# Designing a minibinder against a bacterial serine protease

The binder covers a patch of a bacterial serine protease where an exposed strand lies beside short helical stretches and a loop bearing aromatic side chains.

Target sequence: MVFYIDDLYRVVCNIRIPIASNEEIGTAIFVIKGNMAYIITAAHVVKNLNAAAYVIISDNNGNPLRVPLSTLLQGANFENHPEADLAKARININYFNKHLLENRFFPFEQINTSTNLISKDTLLTTVGFPLGLGTAGLKFSPLTYRTHVSAAAITLNRFDIKDRAVPNNFVILESPSIGGYSGGPVFDLGYKVDGLLTQNTGRTILHGIVHGTLSDPTGGKLAAITPLNYLNGWLN

Starting minibinder, 80 residues: MSELQRKLLEVVEKYEGRENIDPEEFAEDFRKVAPDALPFFKDDVLYEVDLRTGKEYEIVELEIIDEDGNLYLDIIKKLV

Backbone model:
Amino acid sequence: MVFYIDDLYRVVCNIRIPIASNEEIGTAIFVIKGNMAYIITAAHVVKNLNAAAYVIISDNNGNPLRVPLSTLLQGANFENHPEADLAKARININYFNKHLLENRFFPFEQINTSTNLISKDTLLTTVGFPLGLGTAGLKFSPLTYRTHVSAAAITLNRFDIKDRAVPNNFVILESPSIGGYSGGPVFDLGYKVDGLLTQNTGRTILHGIVHGTLSDPTGGKLAAITPLNYLNGWLN
Amino acid sequence: MSELQRKLLEVVEKYEGRENIDPEEFAEDFRKVAPDALPFFKDDVLYEVDLRTGKEYEIVELEIIDEDGNLYLDIIKKLV
Repeated sequence: MVFYIDDLYRVVCNIRIPIASNEEIGTAIFVIKGNMAYIITAAHVVKNLNAAAYVIISDNNGNPLRVPLSTLLQGANFENHPEADLAKARININYFNKHLLENRFFPFEQINTSTNLISKDTLLTTVGFPLGLGTAGLKFSPLTYRTHVSAAAITLNRFDIKDRAVPNNFVILESPSIGGYSGGPVFDLGYKVDGLLTQNTGRTILHGIVHGTLSDPTGGKLAAITPLNYLNGWLN
Repeated sequence: MSELQRKLLEVVEKYEGRENIDPEEFAEDFRKVAPDALPFFKDDVLYEVDLRTGKEYEIVELEIIDEDGNLYLDIIKKLV
């Protein structure tokens, strides 16, 4: 199935975690596997989750809604992946919230869970809320950028939620990331636009979840994404 | 008590003492009154969140009994 960009806006959300006078900000994606609905993000995005946490989603007119996570989740918290920078929580679809959740779930069968390398020629699209942008105005308008793979597989150390250095496999993008994209999806859209024509090149594939940036003292930055073979055996 | 909170309380009162309440009909009546509000239960209290601001409001304390698909409720205390 091809998801056009406006369809993808429905499957992403901006996570906001109020802490003192500020908010921690990230991106998440809604995913469905069989009858099981999930919200998936990076583990570091939800490290400091609290009862005031909420998501921003679009209504049917493209206007932002602020929805407390406690009204959506089955439990009080996310479950962290044992290895990767990923976290999941089950969505409790009920009679009150089901109208908000229509057409919001990306199908698990369109997630690339293989270990096959993504070609450097594949055009990728990142969708998210850098700096919390895309949710503050009158319209819900996630930011997108298009990029290619710079390194299809690289092992780097990351710090887990307990501040332990652990090796993880990453895909490195040619473009930098910006704070707030973390936890957000990276797609091959499965179509391309050439003037007035739209040509389908396949189906929309979810290839990864943004982990963050690699940076140096001069301000050079590369985006690192978590490949989704890490989901194997973890979404039950 | 706000006008929205009053209207939501009236929806609940409409169903007090009824048997065989369809949960979908109950939820639909809330949506018709306040499409920008999301009702939810916590510890026998009906709340709503204003989806435009994200603020939560207490509406009414009530008892809900789901027995063989029958919804029965009783308004114990009006909190609004």

The binder's second helix and first strand meet target Tyr95, Phe96 and their neighbors, while the binder loop carrying Leu51 and Arg52 lies along the target strand around Arg66. All structures here are computed, and every effect on binding comes from a calculation on the interface rather than from an experiment. Each mutant is made from, and compared with, the best design so far, called the template.

## Mutant 1

What does Glu24Asp + Phe40His + Phe41Ile do? Binder Glu24 touches target Tyr95 and forms a salt bridge with Lys98; Phe40 rests on target Thr71, and Phe41 on target Phe96.

The mutant ranks far higher and becomes the template. Asp24 keeps the salt bridge but leaves Tyr95, His40 and Ile41 inherit their predecessors' partners, and binder Arg52 loses target Leu65. Smaller side chains may fit better here, but no single mutation can be credited.

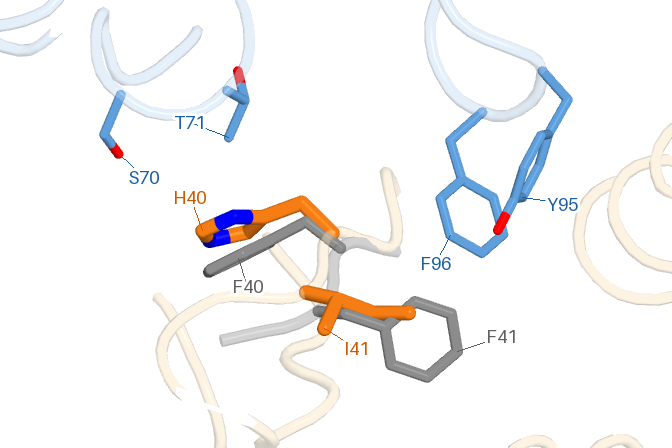
Phe40His + Phe41Ile near target Thr71 and Phe96, with old side chains gray, new ones orange and target residues blue. Only one of the repeated predictions is pictured each time, with dashes for its possible hydrogen bonds; a bond that most other predictions lack is treated as absent in the text.

## Mutant 2

Binder Arg31 lies against target His99, and Leu46 against target Phe96. How does Arg31Leu + Leu46Met fare?

It brings a large predicted loss, and the binder cannot be placed reliably. Leucine may lack the reach and polar tip needed beside His99, although Met46 could also be responsible.

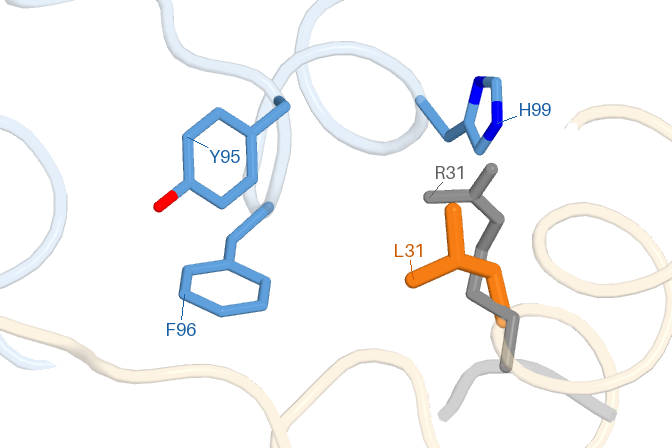
Arg31Leu, laid onto the template's pose, near target Tyr95, Phe96 and His99.

## Mutant 3

Binder Pro23 sits on target Tyr95, Glu28 has no steady partner, and Glu56 grazes target Pro68 and Ser70. What follows from Pro23Asp + Glu28Asp + Glu56Lys?

The modelled interaction gets much weaker. Lys56 engages Pro68 and hydrogen-bonds to Ser70, and Asp28 reaches Tyr95, but Asp23 only skims the aromatic loop. Binder Phe30 and Leu51 also lose target Phe96 and Val67, respectively. The new contacts probably cannot repay the lost nonpolar packing.

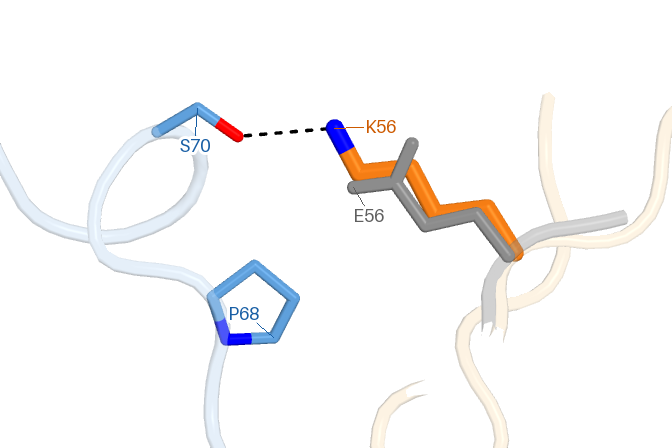
Glu56Lys beside target Pro68 and Ser70.

## Mutant 4

Arg31Lys keeps the positive charge of the binder residue touching target His99. How does it rank?

Far lower, with no dependable binding geometry. Charge alone seems insufficient, suggesting that arginine's length or its flat, hydrogen-bonding guanidinium group matters. That would fit the leucine mutant too.

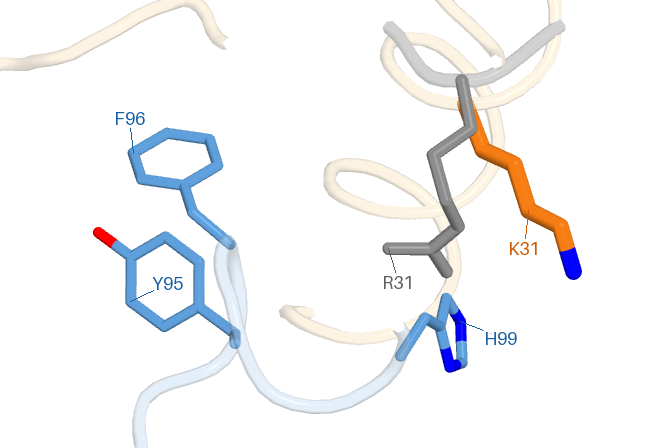
Arg31Lys, laid onto the template's pose, near target Tyr95, Phe96 and His99.

## Mutant 5

What happens with Phe26Tyr + Arg52Gln + Gly54Ala? Binder Phe26 contacts target Phe96, Arg52 pairs with target Asp59 and hydrogen-bonds to the Pro64 backbone, and Gly54 brushes target Arg66 and Pro68.

The calculation strongly disfavors the mutant and leaves its placement uncertain. Glutamine cannot form the salt bridge, tyrosine brings a hydroxyl to a nonpolar contact, and alanine restricts the backbone; any of these could contribute.

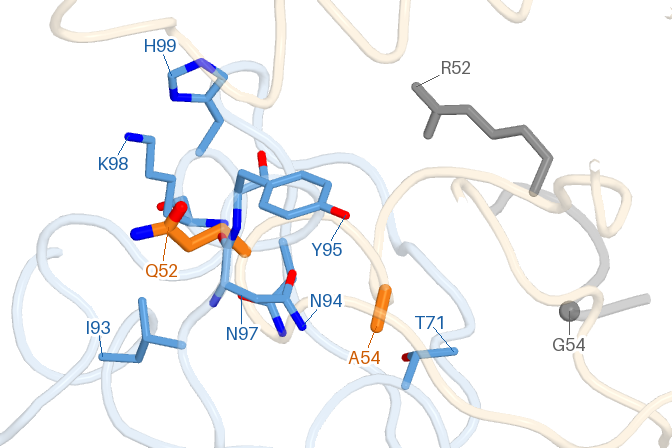
Arg52Gln + Gly54Ala, laid onto the template's pose, with target residues including Thr71, Tyr95 and His99.

## Mutant 6

Pro23Ala replaces the binder's proline ring, which touches target Tyr95, with a methyl group. Which way does the prediction move?

This is a predicted gain, and the mutant becomes the template. Ala23 still meets Tyr95, so that contact does not explain the difference. Alanine may relax the helix while remaining small and nonpolar, unlike the earlier aspartate.

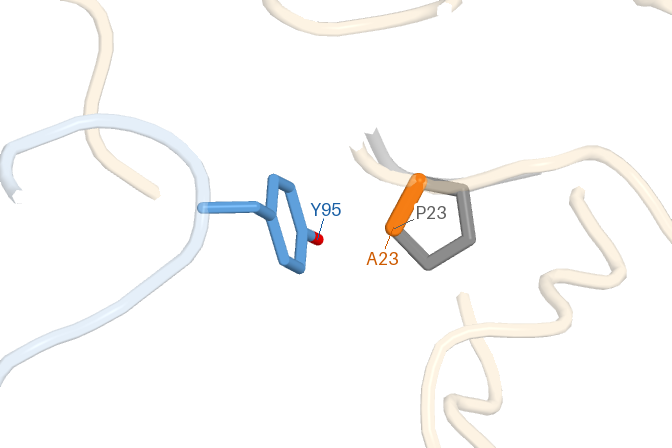
Pro23Ala beside target Tyr95.

## Mutant 7

Binder Ala27 nestles against target Tyr95 and Phe96, Arg31 now hydrogen-bonds to target His99, and Leu38 spans target Thr71, Phe96, Asn97 and Leu100. What does Ala27Pro + Arg31Ala + Leu38Pro do?

It ranks far lower, and no trustworthy complex emerges. Prolines may disrupt both helix and strand, while alanine cannot supply arginine's hydrogen bond. These effects cannot be separated.

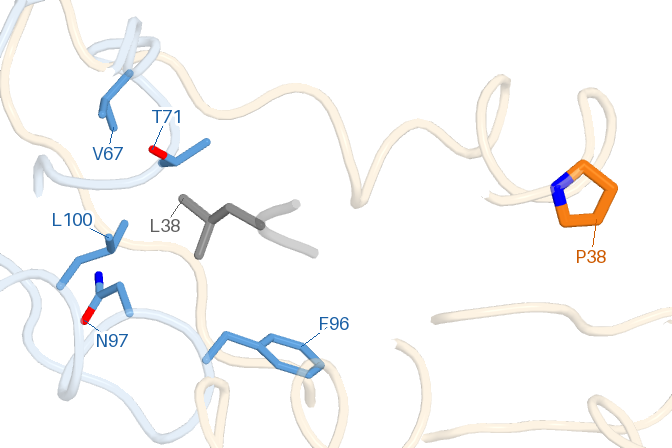
Leu38Pro, laid onto the template's pose, near target Thr71, Phe96, Asn97 and Leu100.

## Mutant 8

Binder Phe26 leans on target Phe96. How does Phe26Met, an exchange of hydrophobic side chains, compare?

The predicted loss is large. Met26 makes only glancing contact with Phe96, suggesting that a broad, rigid ring covers this spot better than a flexible chain.

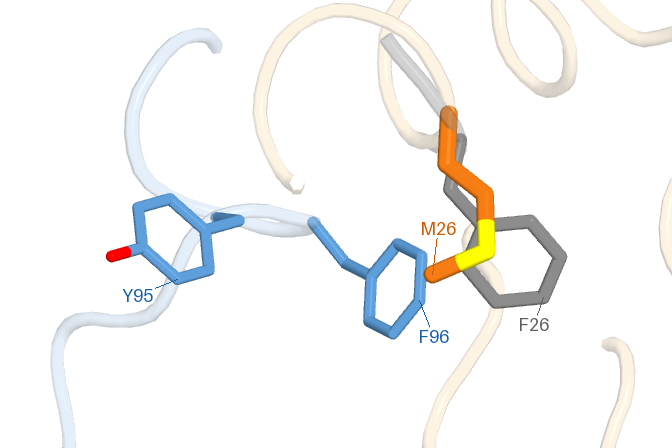
Phe26Met beside target Tyr95 and Phe96.

## Mutant 9

Binder Leu8 has no lasting target contact, and Ile64 just reaches target Tyr95. What comes of Leu8Trp + Ile64Leu?

The calculation favors the pair, and both join the template. Trp8 still lacks a steady partner, Leu64 remains marginal, and binder Leu46 loses target Phe96. The contacts do not explain the gain; a change within the binder's fold is possible.

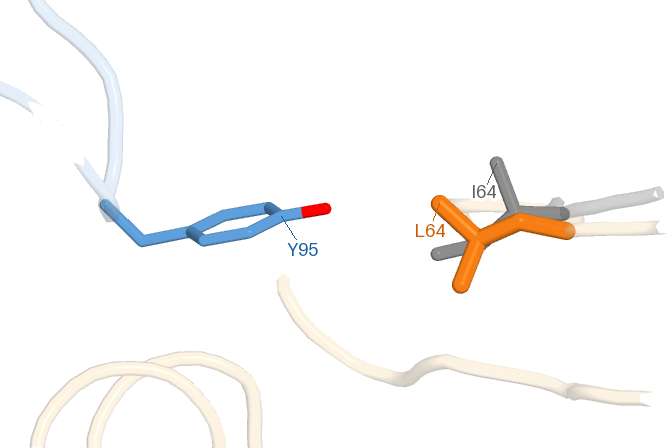
Ile64Leu near target Tyr95.

## Mutant 10

How does Ala27Phe + Asp50Asn fare, given that binder Ala27 touches target Tyr95 and Phe96, and Asp50 grazes target Arg66?

The modelled interaction becomes much weaker. Both positions keep their partners, and binder Asp24 gains a hydrogen bond to Tyr95. However, Asp24 loses its salt bridge with target Lys98, while binder Ala23 and Phe26 lose Tyr95 and Phe96, respectively. The bulky ring probably wedges the helix away.

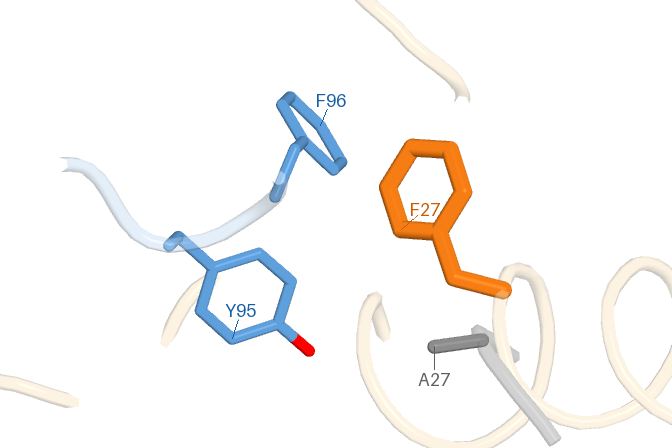
Ala27Phe beside target Tyr95 and Phe96, with the old binder laid onto the new pose.

## Mutant 11

Binder Asp36 and Tyr57 have no steady target partners, while Glu56 skims target Pro68 and Ser70. What is the effect of Asp36Leu + Glu56Leu + Tyr57Ser?

The mutant ranks far lower, with its position unresolved. Such sparse contacts offer little explanation; these residues may instead support the binder's own structure.

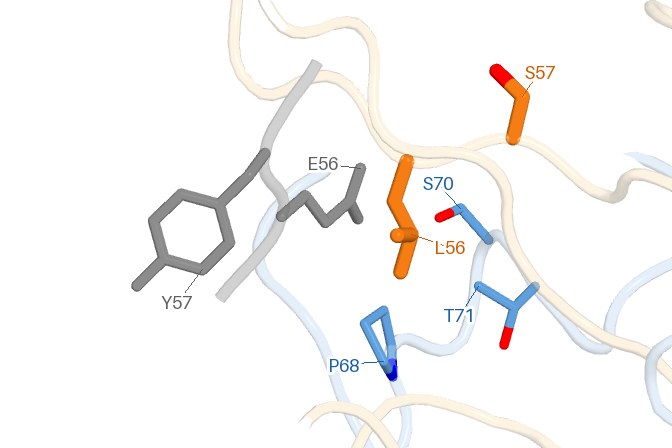
Glu56Leu + Tyr57Ser, laid onto the template's pose, near target Pro68, Ser70 and Thr71.

## Mutant 12

Binder His40 meets target Thr71, and Val49 covers target Pro68. Where does His40Phe + Val49Ala rank?

It falls far below the template and has no reliable docking arrangement. Phe40 was compatible with the starting complex, so suspicion falls on Ala49 leaving Pro68 uncovered, though neither mutation is isolated.

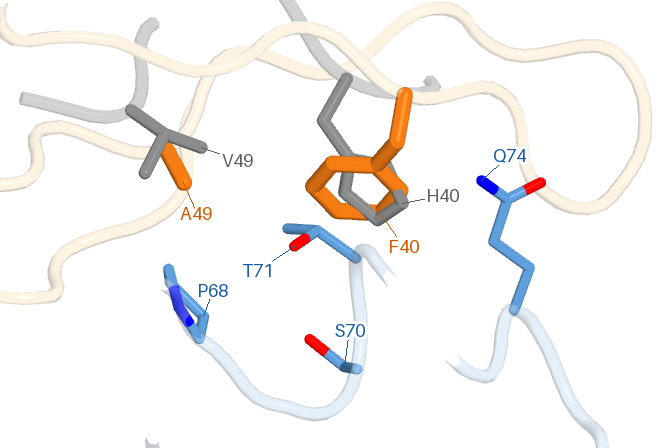
His40Phe + Val49Ala near target Pro68, Ser70, Thr71 and Gln74.

## Mutant 13

Binder Gly54 lightly touches target Arg66 and Pro68. What does Gly54Ala do alone?

It causes a large predicted loss, leaving the binding mode uncertain. The position may need a backbone shape that favors glycine, or lack room for a methyl group. This mutation might also account for mutant 5, although the template there differs.

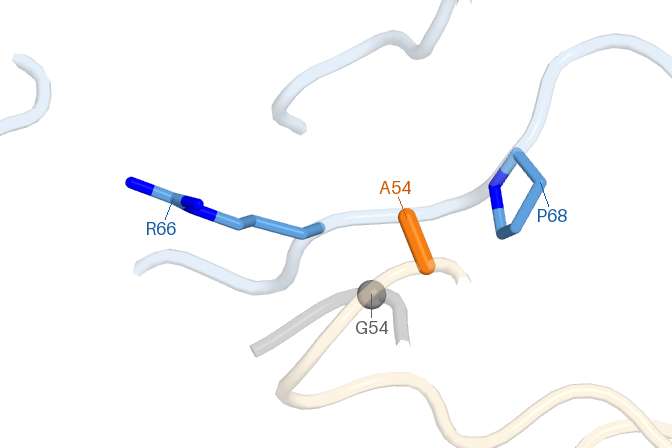
Gly54Ala beside target Arg66 and Pro68.

## Mutant 14

What follows from Pro39Ala + Asp66Ser, where binder Pro39 rests against target Phe96 and Asp66 brushes target Tyr95?

The pair is heavily disfavored by the calculation, which finds no convincing complex. Proline may provide both local rigidity and a surface for the aromatic ring, but Ser66 could share the blame.

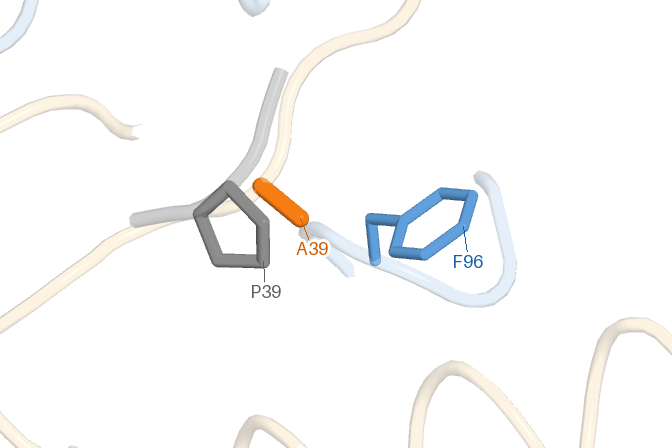
Pro39Ala beside target Phe96.

## Mutant 15

Binder Arg31 hydrogen-bonds to target His99, and Asp66 grazes target Tyr95. Binder Leu51 contacts target Leu65 and Leu100 and shares a backbone hydrogen bond with target Arg66. How does Arg31Met + Leu51Phe + Asp66Asn fare?

It ranks far lower and cannot be positioned with confidence. Losing arginine is again a plausible cause, and Phe51 may also crowd the backbone pairing.

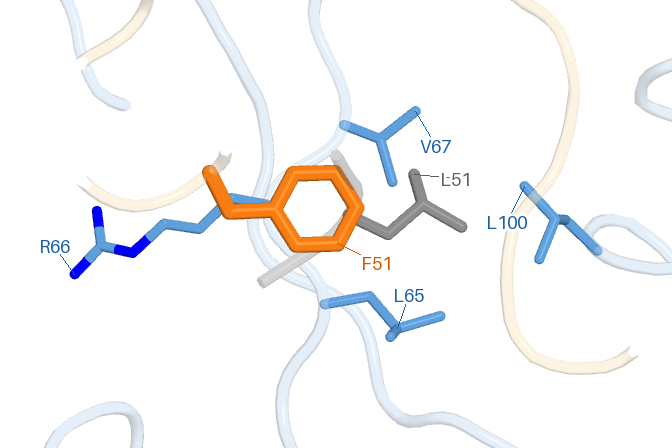
Leu51Phe, laid onto the template's pose, near target Leu65, Arg66, Val67 and Leu100.

## What this target wants

The best design is mutant 9, carrying Leu8Trp + Pro23Ala + Glu24Asp + Phe40His + Phe41Ile + Ile64Leu. It ranks far above the start, and its predicted interface is confident.

Final sequence: MSELQRKWLEVVEKYEGRENIDADEFAEDFRKVAPDALPHIKDDVLYEVDLRTGKEYEIVELELIDEDGNLYLDIIKKLV

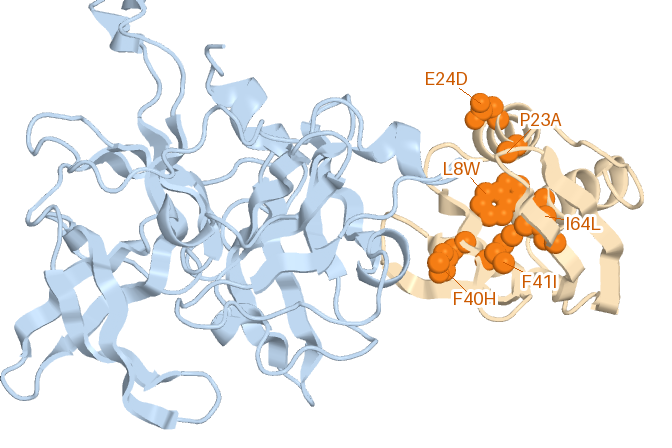
The final complex, with the target pale blue, the binder pale orange and side chains that differ from the start as orange spheres.

The predictions favor a close nonpolar fit around the target's aromatic loop. Binder Phe26, Ala27, Phe30, Leu38, Pro39 and Ile41 surround target Phe96, while binder Ala23, Ala27 and Leu71 meet target Tyr95. Single mutations support phenylalanine at 26 and alanine at 23; the case for keeping 27 small comes from combined changes. Nearby, binder His40 meets target Thr71, and the aliphatic Val49 and Leu51 cover target Pro68, Leu65 and Leu100.

Around this core, the favored design pairs binder Asp24 with target Lys98, Arg31 with target His99, and Arg52 with target Asp59. The calculations argue against replacing binder Arg31, even with lysine, or enlarging Gly54. More tentatively, they discourage new prolines within the contacting helix and strand, and new peripheral contacts that cost packing around target Phe96.